# Shaping a minibinder against a DUF559 domain

The starting design is a helical minibinder of 84 residues, modelled against a DUF559 domain-containing protein from Sphingomonadales. Every structure and every verdict on binding here comes from computation, not from experiment.

Target: MSLPEVRLWRELRGSDLRFRRQHPAGPFVLDFYCPAAKLAIEVDGIAHDMGARSLRDEERSAFLKRRGIEMVRIAAGDVLKAPATVAEAIVAVCCERYG

Starting design: MSEEKGRRIIRIFFEALERGDHRRAIRRYIRELKRMSVEELRELLRMLKKEEEEEDSEFSSAAYAIAMFILRIMLRIKERREQQ

A model of the two together, with the target as the first chain:
Amino acid sequence: MSLPEVRLWRELRGSDLRFRRQHPAGPFVLDFYCPAAKLAIEVDGIAHDMGARSLRDEERSAFLKRRGIEMVRIAAGDVLKAPATVAEAIVAVCCERYG
Amino acid sequence: MSEEKGRRIIRIFFEALERGDHRRAIRRYIRELKRMSVEELRELLRMLKKEEEEEDSEFSSAAYAIAMFILRIMLRIKERREQQ
Repeated sequence: MSLPEVRLWRELRGSDLRFRRQHPAGPFVLDFYCPAAKLAIEVDGIAHDMGARSLRDEERSAFLKRRGIEMVRIAAGDVLKAPATVAEAIVAVCCERYG
Repeated sequence: MSEEKGRRIIRIFFEALERGDHRRAIRRYIRELKRMSVEELRELLRMLKKEEEEEDSEFSSAAYAIAMFILRIMLRIKERREQQ
């Protein structure tokens, strides 16, 4: 796991919700996943941001949509600037979806 | 709805973040966003992007990123509801 992912995980594992990291979803692996809210979170680094959209990205989106899973992306730099606040935002939106 | 309303919501949120009251600030922000229409949310997102790009911005880039992150998710949720 990258440094932004390590920092974010430390905050998420201490929260009131269960999060999974490196969660398998069919042929895909999700950086973080909240089962209660069906929300996947992907931390985008420079390498990820440099990639063009692909058929695999479209396949992943369709796969998650069929299962009711919402996926959101957040930049690695934003995570590093305020990991605790990002985690609190993630928990809050998960609670909005779950409850 | 008016730019003044959107600016007030954002200012209240950012000032609370600066005080360290993050959980309460985030909950209040989400509550305000839930009252807004899809069109109003899109306008707020455009405003935030513009202000983030300004060199003399009063608030940090991290604050803007967090506000837009939450807003994008709430907008997506509301858009899905209107299409069903």

The binder lays helices 2 and 4 against a target helix and a neighbouring strand. From helix 2, H22 hydrogen-bonds to target T85, I26 rests on target E88 and A89, and I30 and K34 reach target E96. From helix 4, I66, F69, I70 and I73 cover a largely nonpolar patch that includes target V72, V86, A89, I90 and V93. Binder R76 and R80 form salt bridges with target E70 on the strand.

All mutations are in the binder, and target residues are labelled as such. Each design is made from, and compared with, the best one so far, called the baseline.

## Helix 2 and the margins of the interface

Q: What does R to Q at position 72 do?

A: It is predicted to be tolerated, with about the same binding, and the baseline stays. Neither side chain at this helix 4 position touches the target steadily. Elsewhere, the backbone of binder R23 gains a hydrogen bond to target E88, without evident benefit.

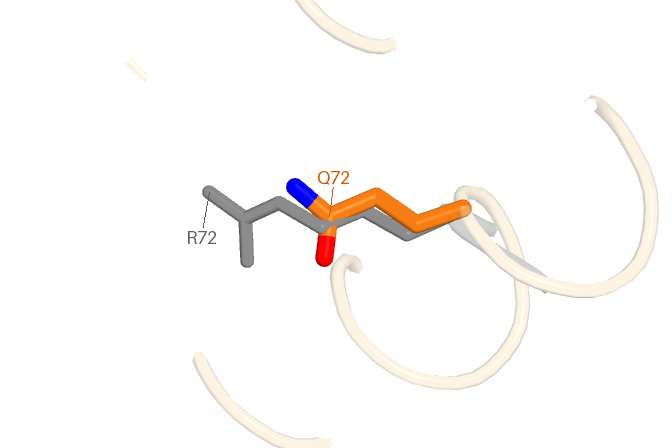
R to Q at position 72, with no target residue near enough to draw; close-ups show the old side chain in gray, the new in orange and target residues in blue. Throughout, dashed lines are the polar contacts of just the one model drawn; a bond that most other predictions lack is treated as absent in the text.

Q: How does H to P at position 22 fare with I to V at position 30?

A: Predicted binding is weaker. Proline cannot make histidine's hydrogen bond and only grazes target T85, while the shorter valine keeps target E96 but loses A92. Binder S61, A62 and A65 also let go of target K81 and D78. The two mutations cannot be judged separately here.

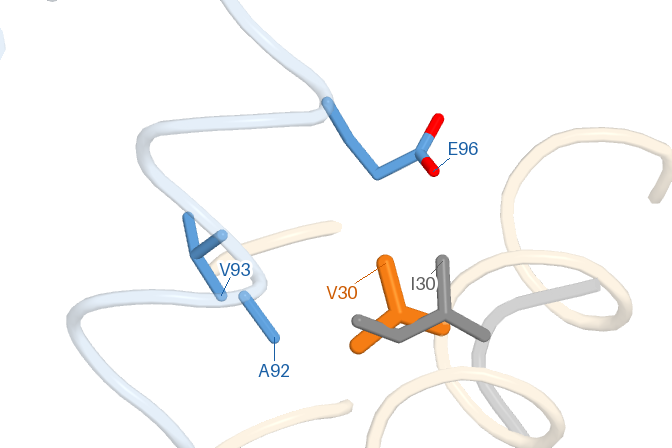
I to V at position 30, beside target A92, V93 and E96.

Q: What follows from K to R at position 34?

A: The modelled interface improves, and this design becomes the baseline. Arginine keeps the salt bridge to target E96, though not lysine's packing against it, and binder F69 gains contact with target V93. Arginine's broad guanidinium group may meet the carboxylate at a better angle.

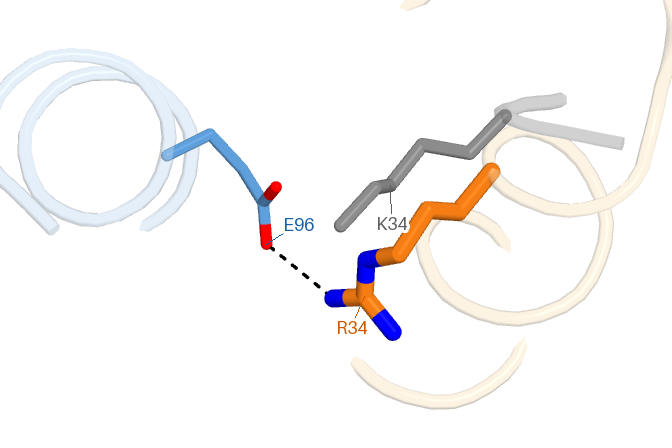
K to R at position 34, beside target E96.

Q: What about H to L at position 22 with A to H at position 62?

A: This design is expected to be a much weaker binder. L22 packs on target T85 and E88 but offers no hydrogen bond, and H62 touches target K81 as alanine did. Binder F69 loses target V93 and gains target R73, while I77 loses target E96. A bulky ring at 62 may nudge helix 4 out of place, although either mutation could be responsible.

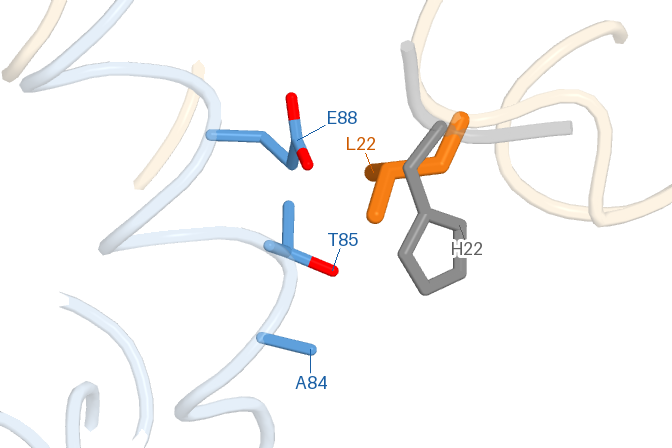
H to L at position 22, beside target A84, T85 and E88.

Q: How does Y to R at position 64 turn out?

A: Predicted binding is weaker. Neither residue makes a lasting contact with the target, so the contacts do not explain the result.

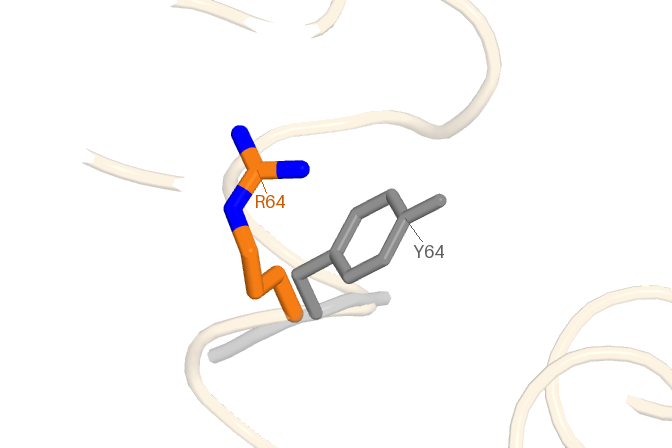
Y to R at position 64, with no target residue near enough to draw.

## The helix 4 face and its helix 2 neighbours

Q: What happens with A to E at position 65 and R to T at position 76?

A: The pair is predicted to be severely damaging, and no reliable binding arrangement emerges. A65 lay against target D78, where a glutamate would bring acid next to acid. Threonine is short and uncharged, so it cannot replace R76's salt bridge to target E70. Either change could account for the loss.

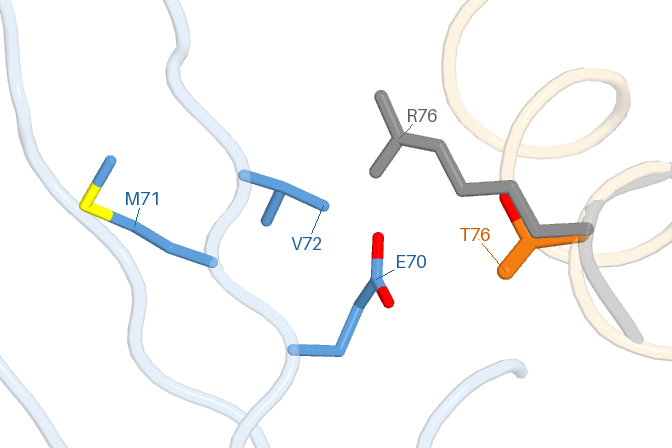
R to T at position 76, with the variant laid onto the earlier design's pose, beside target E70, M71 and V72.

Q: What comes of I to L at position 73?

A: The modelled interface deteriorates sharply, leaving the binder's placement uncertain. I73 packed on target V72 and V93. Leucine is just as nonpolar but branches farther from the backbone, so its shape may fit poorly here. A chemically modest swap can have a large predicted effect.

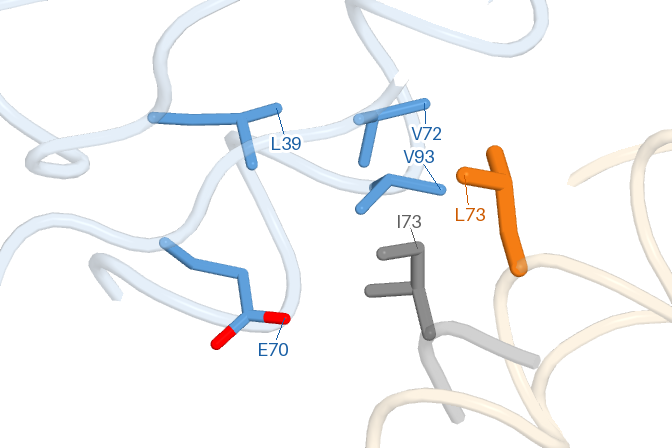
I to L at position 73, beside target L39, E70, V72 and V93.

Q: How do I to L at position 30 and I to V at position 66 work together?

A: The result is expected to be a weaker binder. L30 keeps target A92 but loses E96, and V66 keeps target T85 but loses V86. Binder F69 and I77 also part from target V93 and E96, respectively. Thinner packing on both helices is a plausible cause, with neither mutation singled out.

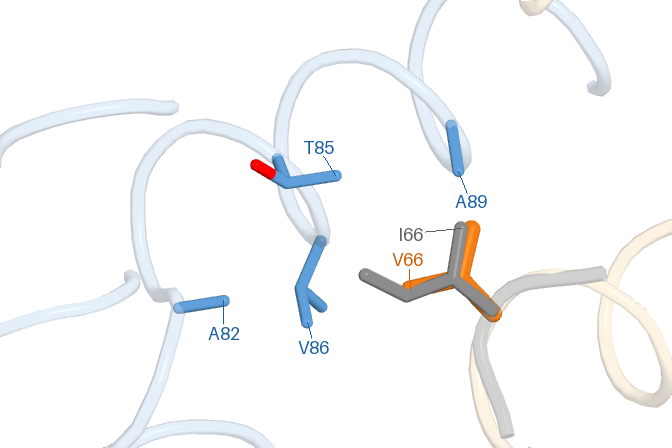
I to V at position 66, beside target A82, T85, V86 and A89.

Q: What is the effect of R to L at position 81?

A: Predicted binding is far weaker, with no dependable model of the complex. R81, late in helix 4, only brushed target E96, which hardly explains so large a change. Its positive charge may help near that acid even without a close contact.

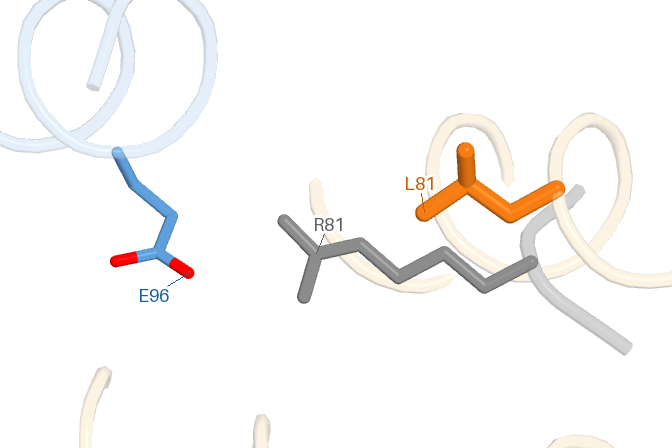
R to L at position 81, beside target E96.

Q: How about H to N at position 22 with I to Y at position 66?

A: Together they are predicted to be highly damaging, and the binder finds no convincing position. H22 hydrogen-bonded to target T85, and I66 packed on target T85 and V86. Tyrosine's ring may be too large for that spot, but the shorter asparagine could also contribute.

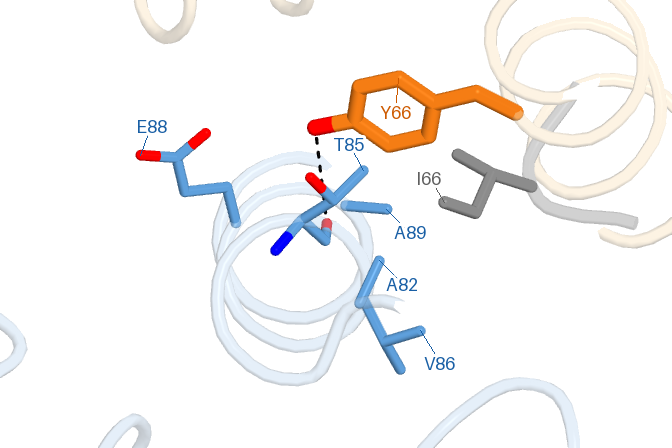
I to Y at position 66, beside target A82, T85, V86 and A89.

Q: What results from R to H at position 34 and A to N at position 62?

A: The modelled interface deteriorates so much that its geometry cannot be trusted. Histidine is shorter than arginine and mostly neutral, a poor substitute in the salt bridge to target E96. Asparagine adds bulk where A62 sat against target K81. Their separate effects are unknown.

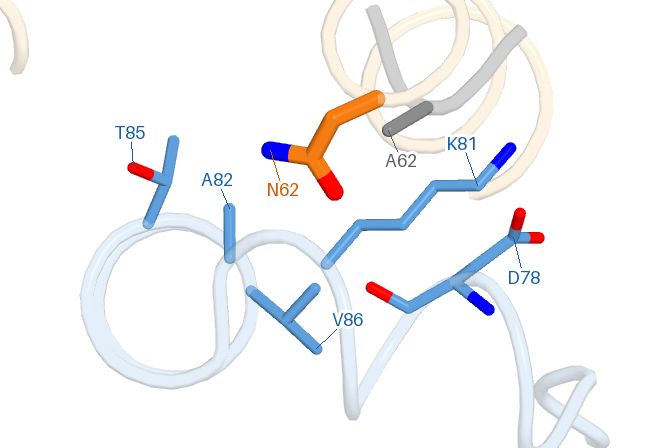
A to N at position 62, beside target D78, K81, A82, T85 and V86.

Q: What does I to T at position 26 do?

A: It makes predicted binding much weaker, and no well-defined complex forms in the model. I26 lay across target E88 and A89. Threonine has similar branching but is smaller and carries a hydroxyl, which suggests that this spot needs nonpolar bulk.

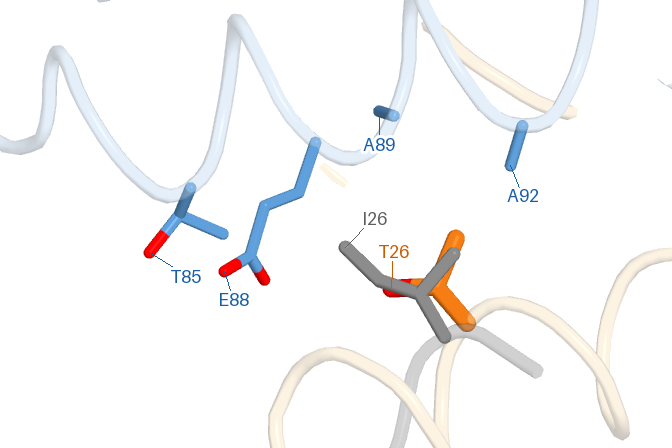
I to T at position 26, beside target T85, E88, A89 and A92.

Q: How does I to R at position 70 fare with R to E at position 76?

A: This design is expected to be a far weaker binder, with no trustworthy placement. The first mutation puts a long, charged side chain where isoleucine covered target A89 and V93. The second replaces the salt-bridge partner of target E70 with another acid. Both look unfavorable, but neither is isolated.

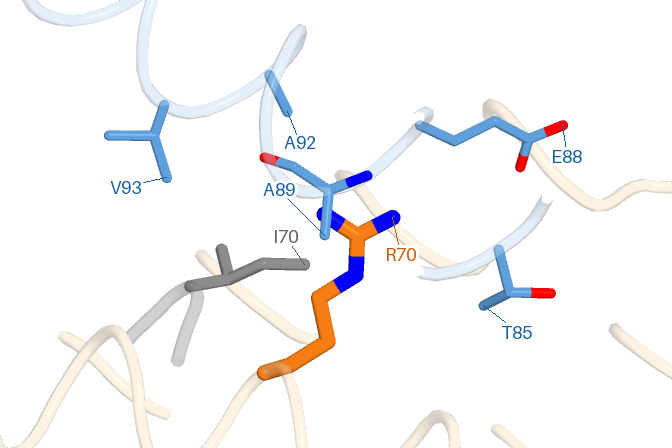
I to R at position 70, beside target T85, E88, A89, A92 and V93.

## The middle of helix 4, the target helix and the strand

Q: What follows from M to V at position 68 with R to Q at position 72?

A: The combination is predicted to be advantageous and becomes the baseline. Neither position contacts the target steadily, before or after. However, binder S61 and the backbone of A62 gain hydrogen bonds to target D78. H22 trades its hydrogen bond to target T85 for packing on E88, and F69 loses target V93.

Q72 alone made little difference on the starting design, which points to V68 or the combination. The effect is presumably indirect, perhaps through how helix 4 sits.

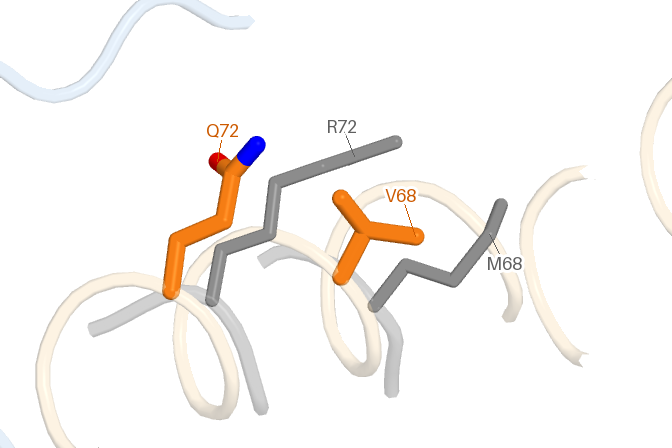
M to V at position 68 and R to Q at position 72, with no target residue near enough to draw.

Q: What happens with I to D at position 26?

A: The modelled interface deteriorates drastically, and the binder has no settled position. Aspartate removes the nonpolar cover over target A89 and brings negative charge near target E88. Together with the threonine result, this suggests that position 26 needs a hydrophobic side chain.

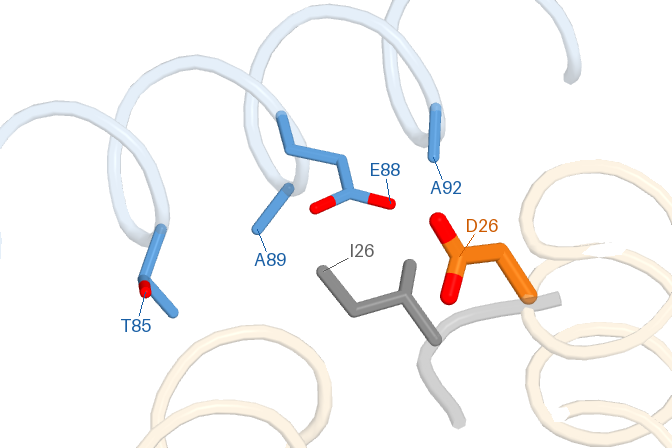
I to D at position 26, beside target T85, E88, A89 and A92.

Q: How does H to P at position 22 do by itself?

A: Predicted binding is about the same, so the baseline keeps histidine. Proline packs on target T85 but loses E88, while binder F69 regains target V93. Proline often fits near the start of a helix, as it may here. This casts suspicion on V30 in the earlier pairing, although the baseline has since changed.

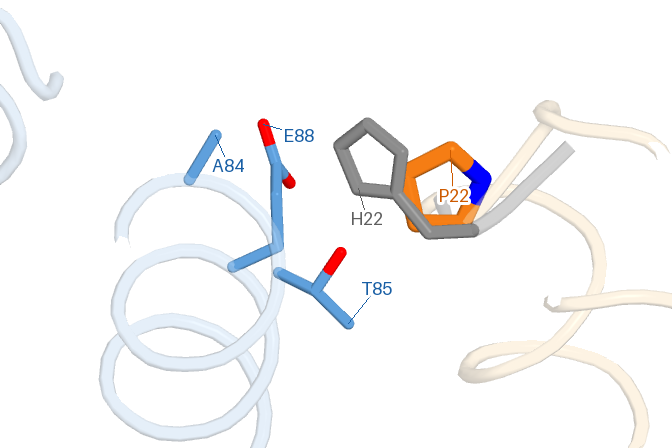
H to P at position 22, beside target A84, T85 and E88.

Q: What comes of R to K at position 76?

A: It is predicted to be severely damaging. Lysine still packs on target E70 and makes a hydrogen bond to the backbone of target M71, but the salt bridge is gone. Binder S61 and A62 also lose their hydrogen bonds to target D78, and H22 returns to hydrogen-bonding with target T85. Positive charge alone seems insufficient, so arginine's reach and shape probably matter.

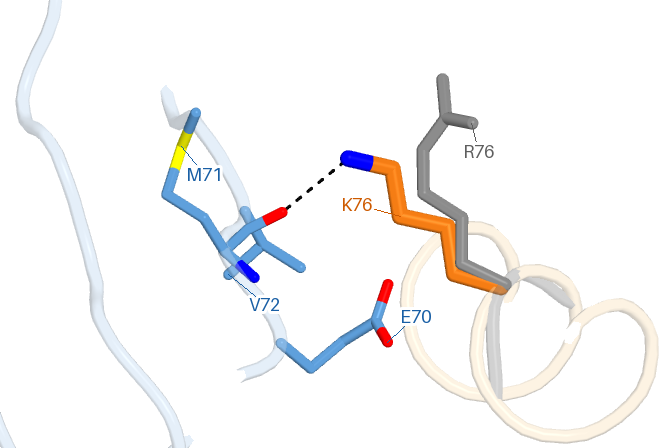
R to K at position 76, with the old binder laid onto the new pose, beside target E70, M71 and V72.

Q: What is the effect of I to E at position 73?

A: The design is expected to be a stronger binder and becomes the baseline. Isoleucine packed on target L39, V72, V93 and R97. Glutamate keeps only V93 and sits near the like charge of target E70. Elsewhere, binder F69 gains target V93 and H22 gains target A84, while S61 and A62 lose their contacts with target D78.

The contacts at 73 do not explain the gain. Given the leucine result, fit may matter more here than hydrophobicity, with the flexible glutamate perhaps letting F69 settle.

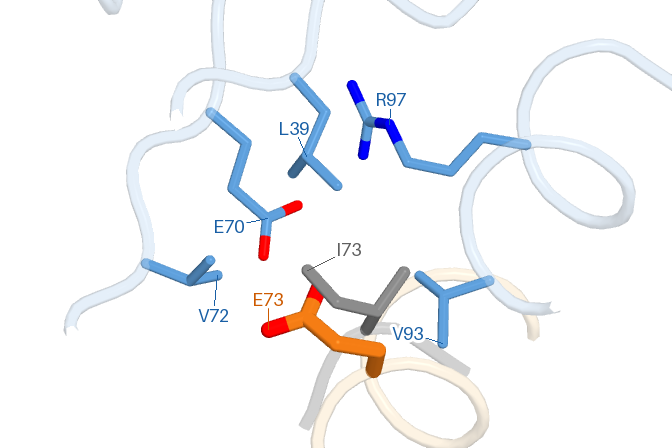
I to E at position 73, beside target L39, E70, V72, V93 and R97.

Q: With E73 in place, what does H to P at position 22 do?

A: It is predicted to be tolerated, with no real gain, and the baseline stays. Proline keeps target T85 and gives up histidine's packing on target A84 and E88. Those outer contacts appear to contribute little.

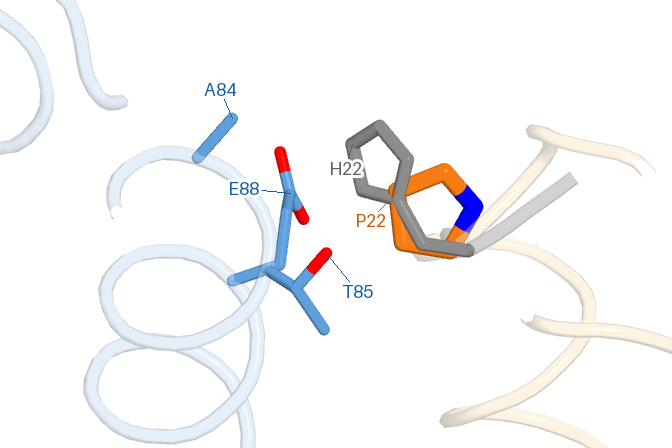
H to P at position 22, beside target A84, T85 and E88.

## The whole interface

The best design carries K to R at position 34, M to V at position 68, R to Q at position 72 and I to E at position 73. Its predicted binding is far stronger than that of the starting design, and its interface is modelled with confidence.

Best design: MSEEKGRRIIRIFFEALERGDHRRAIRRYIRELRRMSVEELRELLRMLKKEEEEEDSEFSSAAYAIAVFILQEMLRIKERREQQ

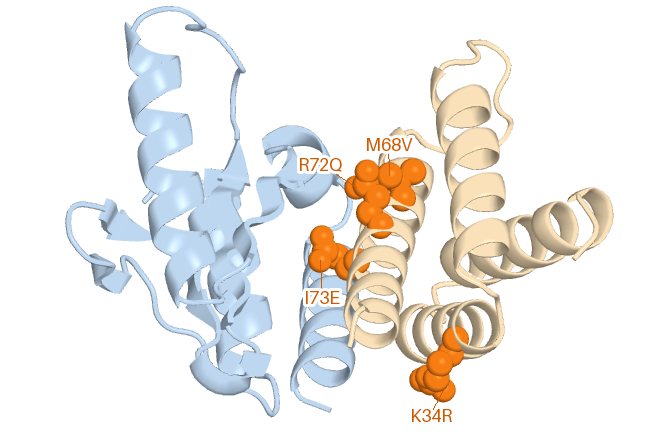
The whole final complex, with the target in pale blue, the binder in pale orange and the side chains that differ from the start as orange spheres.

The predictions favor a nonpolar centre against the target helix. The clearest evidence is for binder I26, over target E88 and A89, where smaller polar or acidic residues are predicted to be very damaging. I30, I66 and I70 also seem worth keeping, though they were changed only in pairs. F69, never mutated, spans target V72, A89, I90 and V93.

Around that centre, the predictions favor arginine at 76 for target E70 and at 34 and 81 for target E96. Lysine does less well at both 34 and 76. Small residues look safest at 62 and 65, against target K81 and D78, again judging only from paired mutations.

Position 22 accepts histidine or proline, and position 73 favors glutamate despite a nearby acid. Away from the target, the predictions favor Y64 over arginine, and V68 together with Q72. They argue against leucine at 73 or 81, polar residues at 26, and any tested replacement for R76.